Interviewer: The target is glycerol-3-phosphate acyltransferase from Gammaproteobacteria.

Target sequence: MQTDRFIAHVYEDCPQLAPDVVHQCTLIALDSLCEQLPKDQTARMAEQLPDEISDAIRAGGERSDTSYVPISLDDFYGKVEFRTELPSRDTRQLVASVIRTLDKALSDGEAEAVALDLPSELDRLLH

Starting minibinder: QTLPEDEWERTEVEVRKERYREFEARYGGDHGEEQRRFPAFAAEMRALLAELRAELDAEVAAQ

The two are predicted to dock like this:
């Protein structure tokens, strides 16, 4: 899946947001998600994805460390909301779309591996 | 009578932006410390925004 197609899938779910806003906020959401995944997992994800998407995933993974501090689901959404500067409703809608699009873009095996590596506090994101 | 929701949303976004910049400037160099501190920051922000919203609604109601 190419970058422009990835962003187009997210825009279909968030048509109230300008396309350039969707693009930037998609990268922020991916970066923030990958902050919560093991670095090895983010490296494998990045290998299956186009350049800009891969870069955001690797950037988040670089901040992930072995001494993980858990984050609640509400605080994860809050952190993305602060970073995107979007209203809460738009943020949650965008995050849900990014995750659905990521599931479409990854192989079934890799999508399953991501689900297994995601901290249990964030399991509801996959639902 | 209260502040229109769209006007509040613009104010809320600006307040969140400024306070998060300060938080990131203080803790953003260490993800573990940032994540440990974030729940308290988020709780503080909710209280501040609730108080600000109440103050602005009271000002509108006084007109």
């Amino acid at each position: 899946m190419q970058t422009d197609r990835f962003i187009a899938h997210v825009y279909e779910d968030c048509p109230q947001l300008a396309p350039d806003v969707v693009h930037q906020c998609t990268l922020i959401a991916l970066d923030s998600l990958c902050e919560q995944l093991p670095k090895d997992q983010t490296a494998r994800m990045a290998e299956q994805l186009p350049d800009e998407i891969s870069d955001a995933i690797r950037a988040g993974g670089e901040r992930s460390d072995t001494s993980y501090v858990p984050i609640s689901l509400d605080d994860f959404y809050g952190k993305v909301e602060f970073r995107t500067e979007l209203p809460s409703r738009d943020t949650r809608q965008l995050v849900a779309s990014v995750i659905r699009t990521l599931d479409k873009a990854l192989s079934d095996g890799e999508a399953e591996a991501v689900a297994l590596d995601l901290p249990s506090e964030l399991d509801r994101l996959l639902h | 009578q209260t502040l229109p929701e769209d006007e509040w949303e613009r104010t809320e976004v600006e307040v969140r932006k400024e306070r998060y910049r300060e938080f990131e400037a203080r803790y953003g160099g260490d993800h573990g410390e940032e994540q440990r501190r974030f729940p308290a920051f988020a709780a503080e922000m909710r209280a501040l925004l609730a108080e600000l919203r109440a103050e602005l609604d009271a000002e509108v109601a006084a007109q």

Designer: Every statement about binding here rests on a prediction, with structures and outcomes alike computed rather than measured.

Interviewer: What happens with F41W, in the binder's second helix?

Designer: It is predicted to diminish binding sharply. F41 rests against the target's F82, and so does tryptophan, while the binder's H31 and Q35 pick up contact with target Y68. Those contacts don't explain the loss, though the larger double ring may fit poorly beside F82. The starting design remains the incumbent, our best so far.

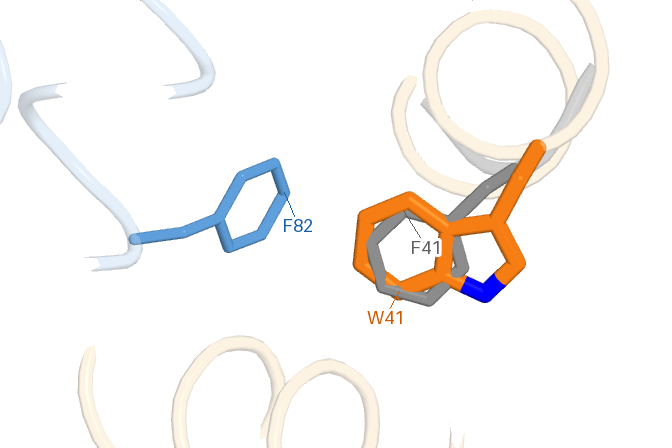
F41W beside target F82, with the old side chain in gray, the new one in orange and the target in blue. Throughout, dashed lines are the polar contacts of just the one model drawn; the text counts only contacts that most of the models share.

Interviewer: How about F38Y, on the same helix?

Designer: This candidate is predicted to diminish binding greatly. F38 lies against the target's D75, G78, K79 and F82, whereas the tyrosine version cannot be placed on the target reliably. Tyrosine adds only a hydroxyl, so I infer that the site lacks room for it, or a partner to compensate for burying it.

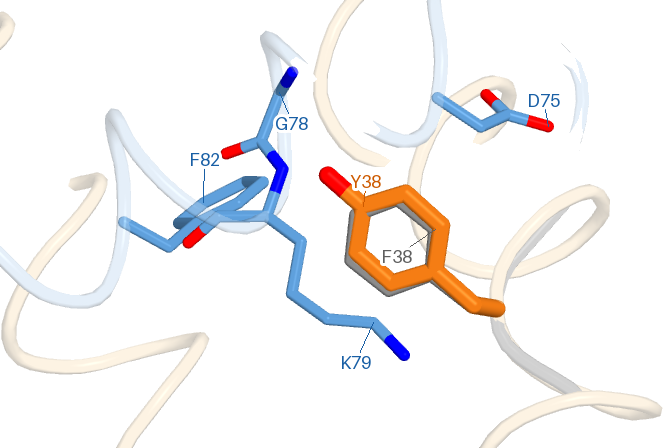
F38Y overlaid on the earlier design's pose, with target D75, G78, K79 and F82.

Interviewer: And an acid there, F38E?

Designer: F38E is predicted to diminish binding severely, and it yields no trustworthy arrangement of the complex. Glutamate might in principle pair with target K79, but it gives up the ring's broad nonpolar face and brings a negative charge toward target D75.

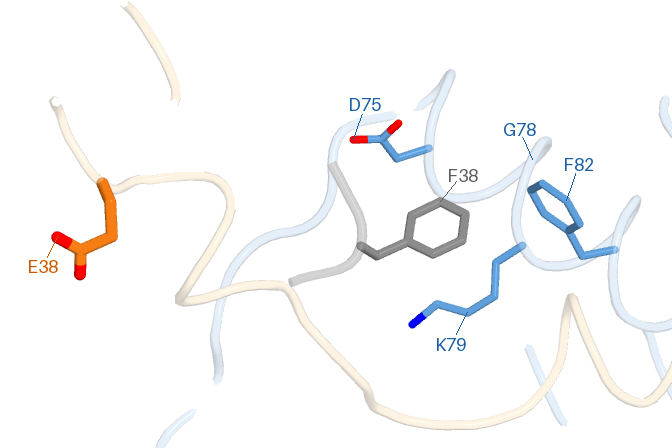
F38E superimposed on the earlier pose, among target D75, G78, K79 and F82.

Interviewer: What does the opposite charge do, in F38R?

Designer: It too is predicted to diminish binding by a wide margin, with the binder's placement uncertain. Arginine could complement target D75, but target K79 shares its charge. Since both charges fare badly, the site probably favors nonpolar contact, despite its charged neighbors.

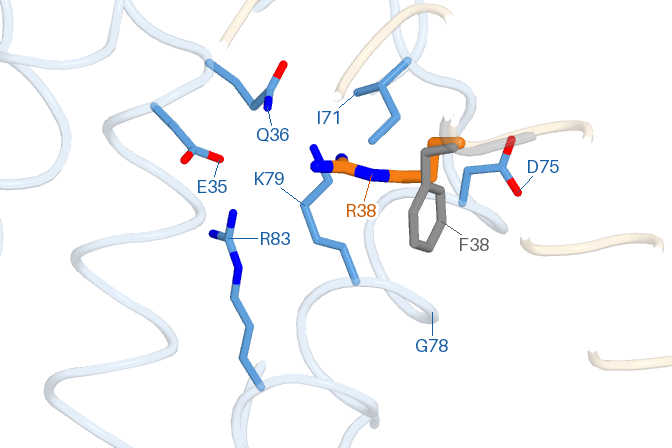
F38R laid onto the earlier pose, with target residues including D75, G78, K79 and R83.

Interviewer: What comes of Q35D, also in the second helix?

Designer: The substitution is predicted to diminish binding heavily. The binder's Q35 hydrogen-bonds to target Q36 and K79 and to the backbone of V69. With aspartate, no dependable bound structure emerges. It is shorter and its side chain cannot donate hydrogen bonds, and its charge may be unwelcome in a region containing the target's E35 and D65.

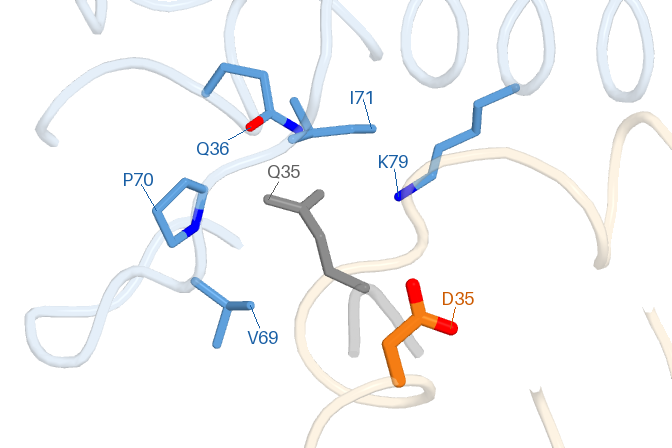
Q35D overlaid on the earlier pose, near target Q36, V69 and K79.

Interviewer: Over on the first helix, how does Y20Q fare?

Designer: It is predicted to diminish binding drastically. Y20 leans on target F82 and R83 and hydrogen-bonds to R83. The glutamine candidate's position is too uncertain to read contacts from. Glutamine can still form hydrogen bonds, so the missing aromatic surface is a plausible cause.

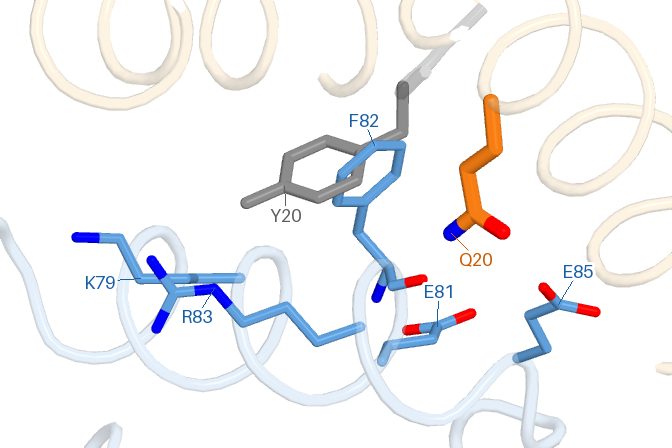
Y20Q with target K79, E81, F82, R83 and E85.

Interviewer: What about F38V?

Designer: Valine is predicted to diminish binding steeply, and the modelled binder finds no clear seat. Being nonpolar is evidently not enough. A short side chain, branched close to the backbone, probably cannot cover the target surface from D75 to F82 as phenylalanine does, and it also suits a helix less well.

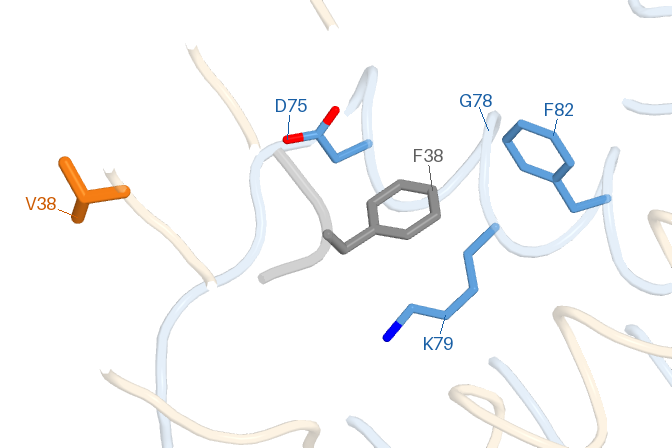
F38V superimposed on the earlier pose, facing target D75, G78, K79 and F82.

Interviewer: And P39H, one position along?

Designer: P39H is predicted to diminish binding, though less dramatically. The proline only grazes target D75, while histidine makes a hydrogen bond to it, so the new bond doesn't account for the result. Proline restricts the backbone and may help hold neighboring F38 in position.

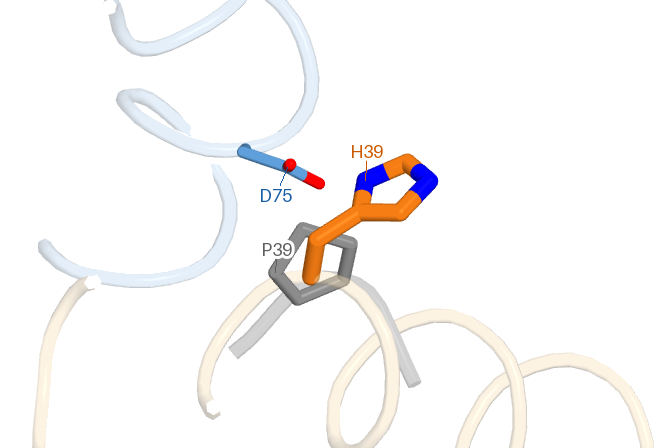
P39H next to target D75.

Interviewer: What is the outcome for E34D, in the second helix?

Designer: This candidate is predicted to diminish binding markedly. The binder's E34 forms a salt bridge with target R83, while sitting near the like-charged target E35. The aspartate version has no reliable docked position. The charge is unchanged, so the shorter reach or aspartate's weaker tendency to form helices may be responsible.

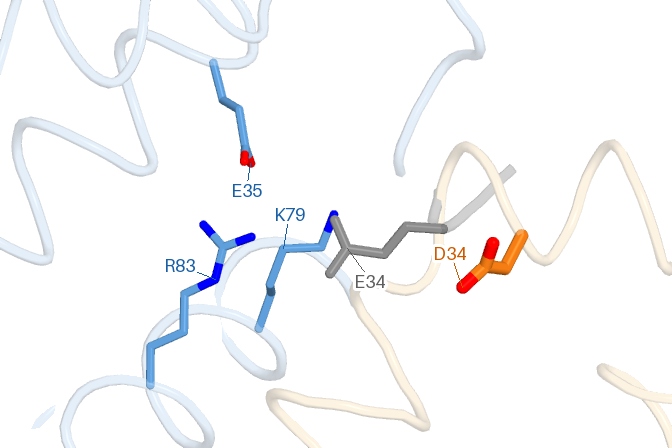
E34D laid onto the earlier pose, with target E35, K79 and R83.

Interviewer: Back on the first helix, what does R16M do?

Designer: It is predicted to diminish binding. R16 makes a salt bridge with target E81 and lies against F82. Methionine keeps the F82 contact but has nothing polar to offer E81. Salt bridges appear elsewhere, from binder K17 to target E85 and from binder E34 to target K79, yet they apparently don't compensate. That suggests E81 benefits from a polar partner here.

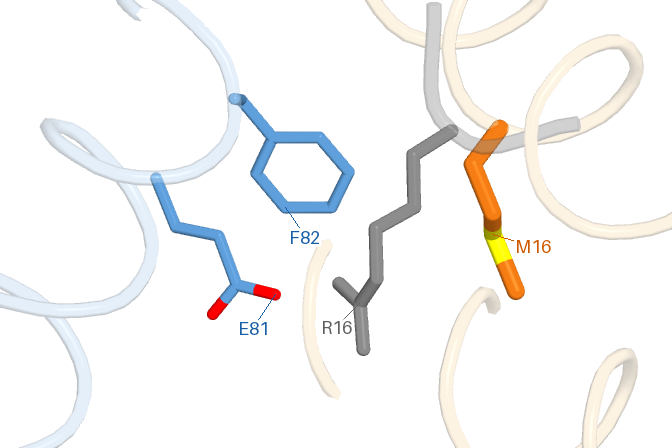
R16M alongside target E81 and F82.

Interviewer: How does F38A turn out?

Designer: Alanine is predicted to diminish binding profoundly, leaving the bound arrangement unresolved. A lone methyl group introduces no charge, is unlikely to clash and sits comfortably in a helix. That makes this good evidence that the ring's contact with the target's D75, G78, K79 and F82 helps anchor the binder.

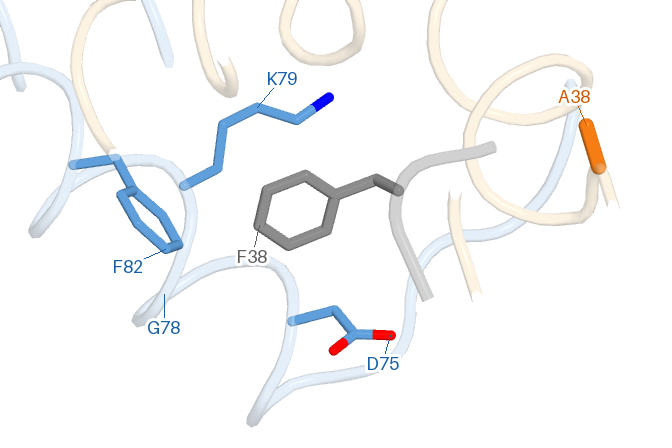
F38A overlaid on the earlier pose, opposite target D75, G78, K79 and F82.

Interviewer: What happens with Q35K?

Designer: Q35K is predicted to boost binding, and it becomes the incumbent. Glutamine's hydrogen bonds to target Q36, K79 and V69 give way to a different set of contacts. Lysine forms a salt bridge with target E35, hydrogen-bonds to the backbone of R63 and lies along D65 and Y68, and its own backbone hydrogen-bonds to Y68. Elsewhere, binder V13 meets target L86, and binder E34 pairs with target K79. A long, positive side chain seems to suit this acidic neighborhood, which also fits the aspartate result.

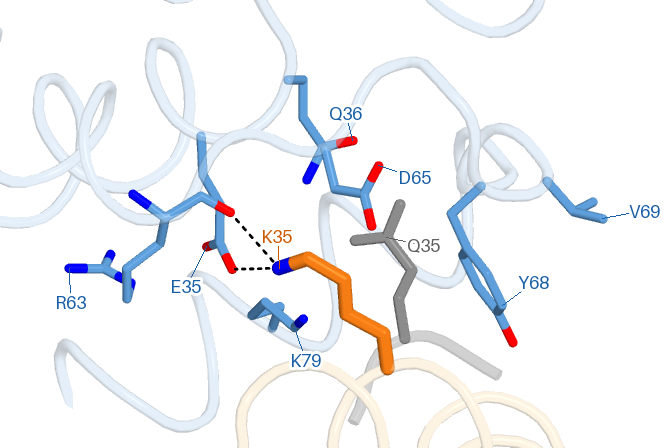
Q35K with target residues including E35, R63, D65, Y68 and K79.

Interviewer: With K35 in place, what about T11V in the first helix?

Designer: It is predicted to boost binding, so V11 is carried forward too. Neither threonine nor valine keeps a consistent contact with the target. Binder R36 now touches target Y68, while binder E34 loses both its unfavorable closeness to target E35 and its salt bridge to K79. These distant shifts offer no clear explanation. Replacing a hydroxyl with a methyl may subtly alter how the binder's own helices sit.

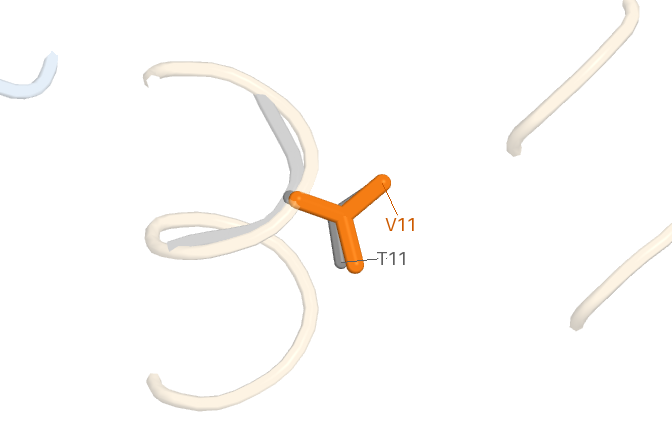
T11V, with no target residue near enough to be drawn.

Interviewer: And R16N on that incumbent?

Designer: Asparagine is predicted to boost binding, and it joins K35 and V11 in the incumbent. Arginine's salt bridge to target E81 becomes a hydrogen bond, and the contact with F82 stays. The gain comes even though binder V13 leaves target L86 and binder E12 sits near the like-charged E81. Taken with the methionine result, this suggests the position needs a hydrogen-bond donor for E81 but no positive charge. A shorter side chain may also give up less freedom on binding.

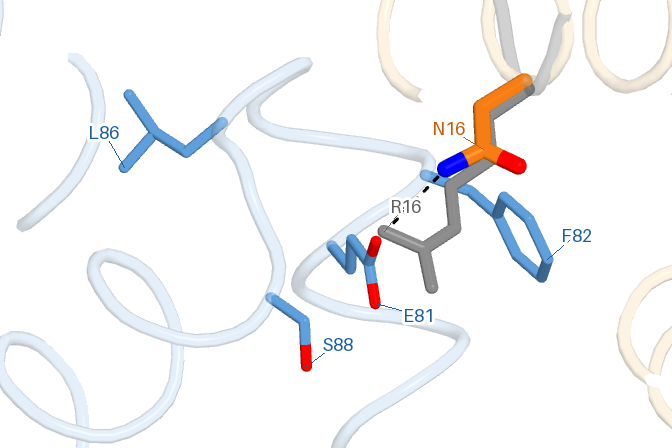
R16N with target E81, F82, L86 and S88.

Interviewer: What does E12R do, a turn away on that helix?

Designer: The substitution is predicted to diminish binding. Binder E12 is close to target E81, acid beside acid, and arginine turns that into a salt bridge. The contacts look more favorable, so they don't explain the outcome. An exposed salt bridge competes with water and can be worth little. The incumbent keeps E12.

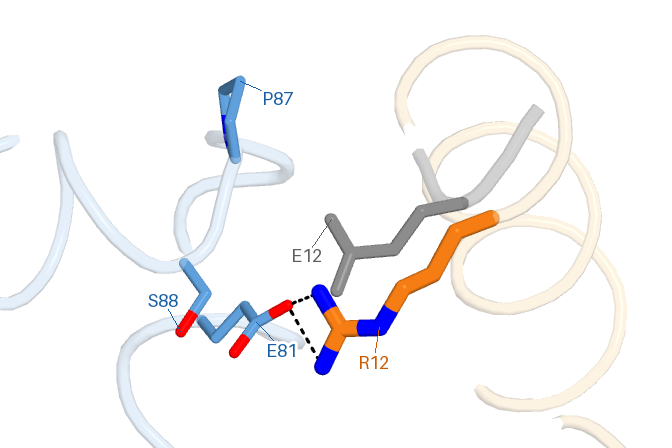
E12R near target E81, P87 and S88.

Interviewer: How does F41A compare with the incumbent?

Designer: It is predicted to diminish binding substantially. F41 presses against target F82, whereas alanine makes no lasting contact with the target. With tryptophan also faring badly in the starting design, I infer that this spot is selective for size and shape, and that phenylalanine is the closest fit of the three.

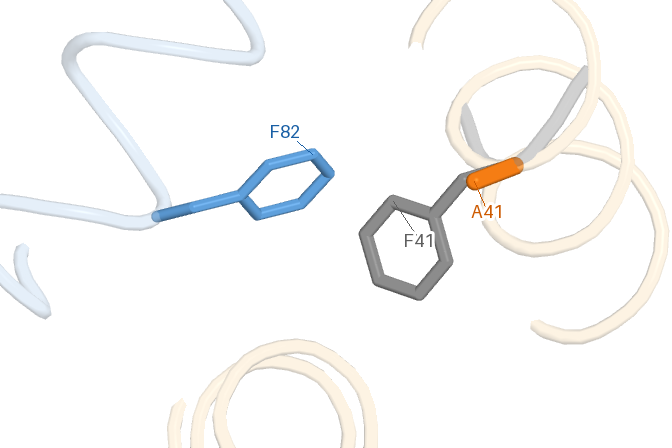
F41A across from target F82.

Interviewer: And F38M?

Designer: Methionine is predicted to diminish binding, although not severely. In the incumbent, F38 touches target D75, K79 and F82. Methionine holds on to K79 and F82 but loses D75, and binder A42 comes into contact with F82. A long nonpolar chain seems able to stand in for part of the ring. It is tolerated better than the other replacements here, though those are made in the starting design, so the comparison is loose.

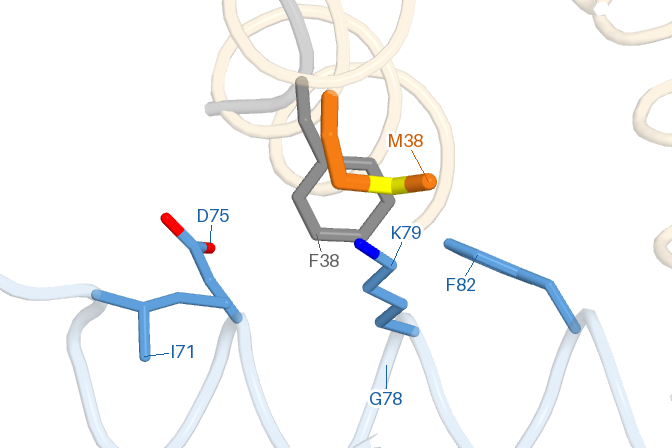
F38M with target I71, D75, G78, K79 and F82.

Interviewer: What about E9R, early in the first helix?

Designer: This candidate is predicted to diminish binding. Both glutamate and arginine rest on target P87, but arginine also puts a positive charge near target R89. Repulsion from that loop-side end of the site is a reasonable explanation, and E9 stays.

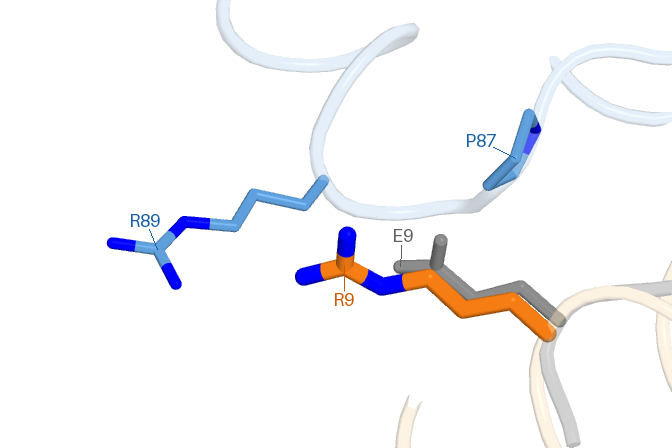
E9R beside target P87 and R89.

Interviewer: Which design comes out best overall?

Designer: The incumbent carrying Q35K, T11V and R16N. Together they are predicted to boost binding greatly over the start, and the modelled interface is a confident one.

Final sequence: QTLPEDEWERVEVEVNKERYREFEARYGGDHGEEKRRFPAFAAEMRALLAELRAELDAEVAAQ

Some contacts differ from those in earlier models. K35 retains only its contact with target Y68, so its salt bridge to E35 is not a dependable feature. Y20 still lies on target F82 and R83, but without its hydrogen bond. Binder V13 now meets target P87, and binder R46 forms a salt bridge with target D75.

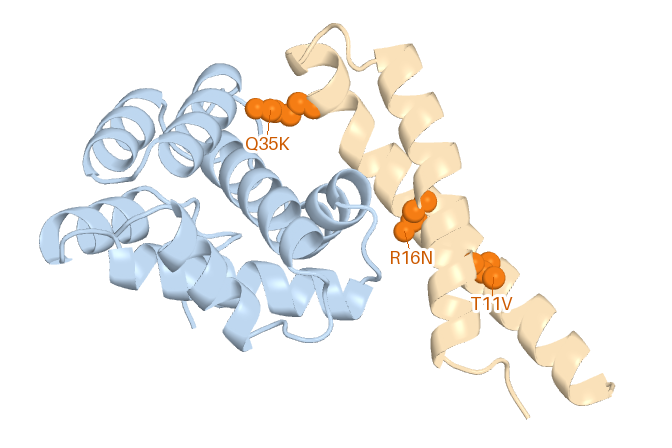
The whole final complex, with the target in pale blue, the binder in pale orange and the side chains that differ from the start as orange spheres.

Interviewer: So what does this target want from a binder?

Designer: The predictions favor a closely fitted, largely aromatic cluster around target F82. Binder F38 covers D75, K79 and F82, F41 meets F82, and Y20 spans F82 and R83. M45 also touches F82, though no substitution tests it. Phenylalanine is preferred at 38 and 41 over every alternative tried, and tyrosine over glutamine at 20.

Around that cluster, they favor a compact hydrogen-bond donor such as asparagine at binder position 16, facing target E81, and lysine at 35, against target Y68. Valine at 11 is favored for reasons that remain unclear, as is keeping P39 and the glutamates at 9, 12 and 34.

They disfavor shrinking or enlarging the phenylalanines, adding charge or a hydroxyl at 38, placing aspartate at 34 or 35, leaving position 16 nonpolar, and bringing positive charge near target R89. As P39H and E12R show, an extra hydrogen bond or salt bridge does not by itself mean stronger predicted binding.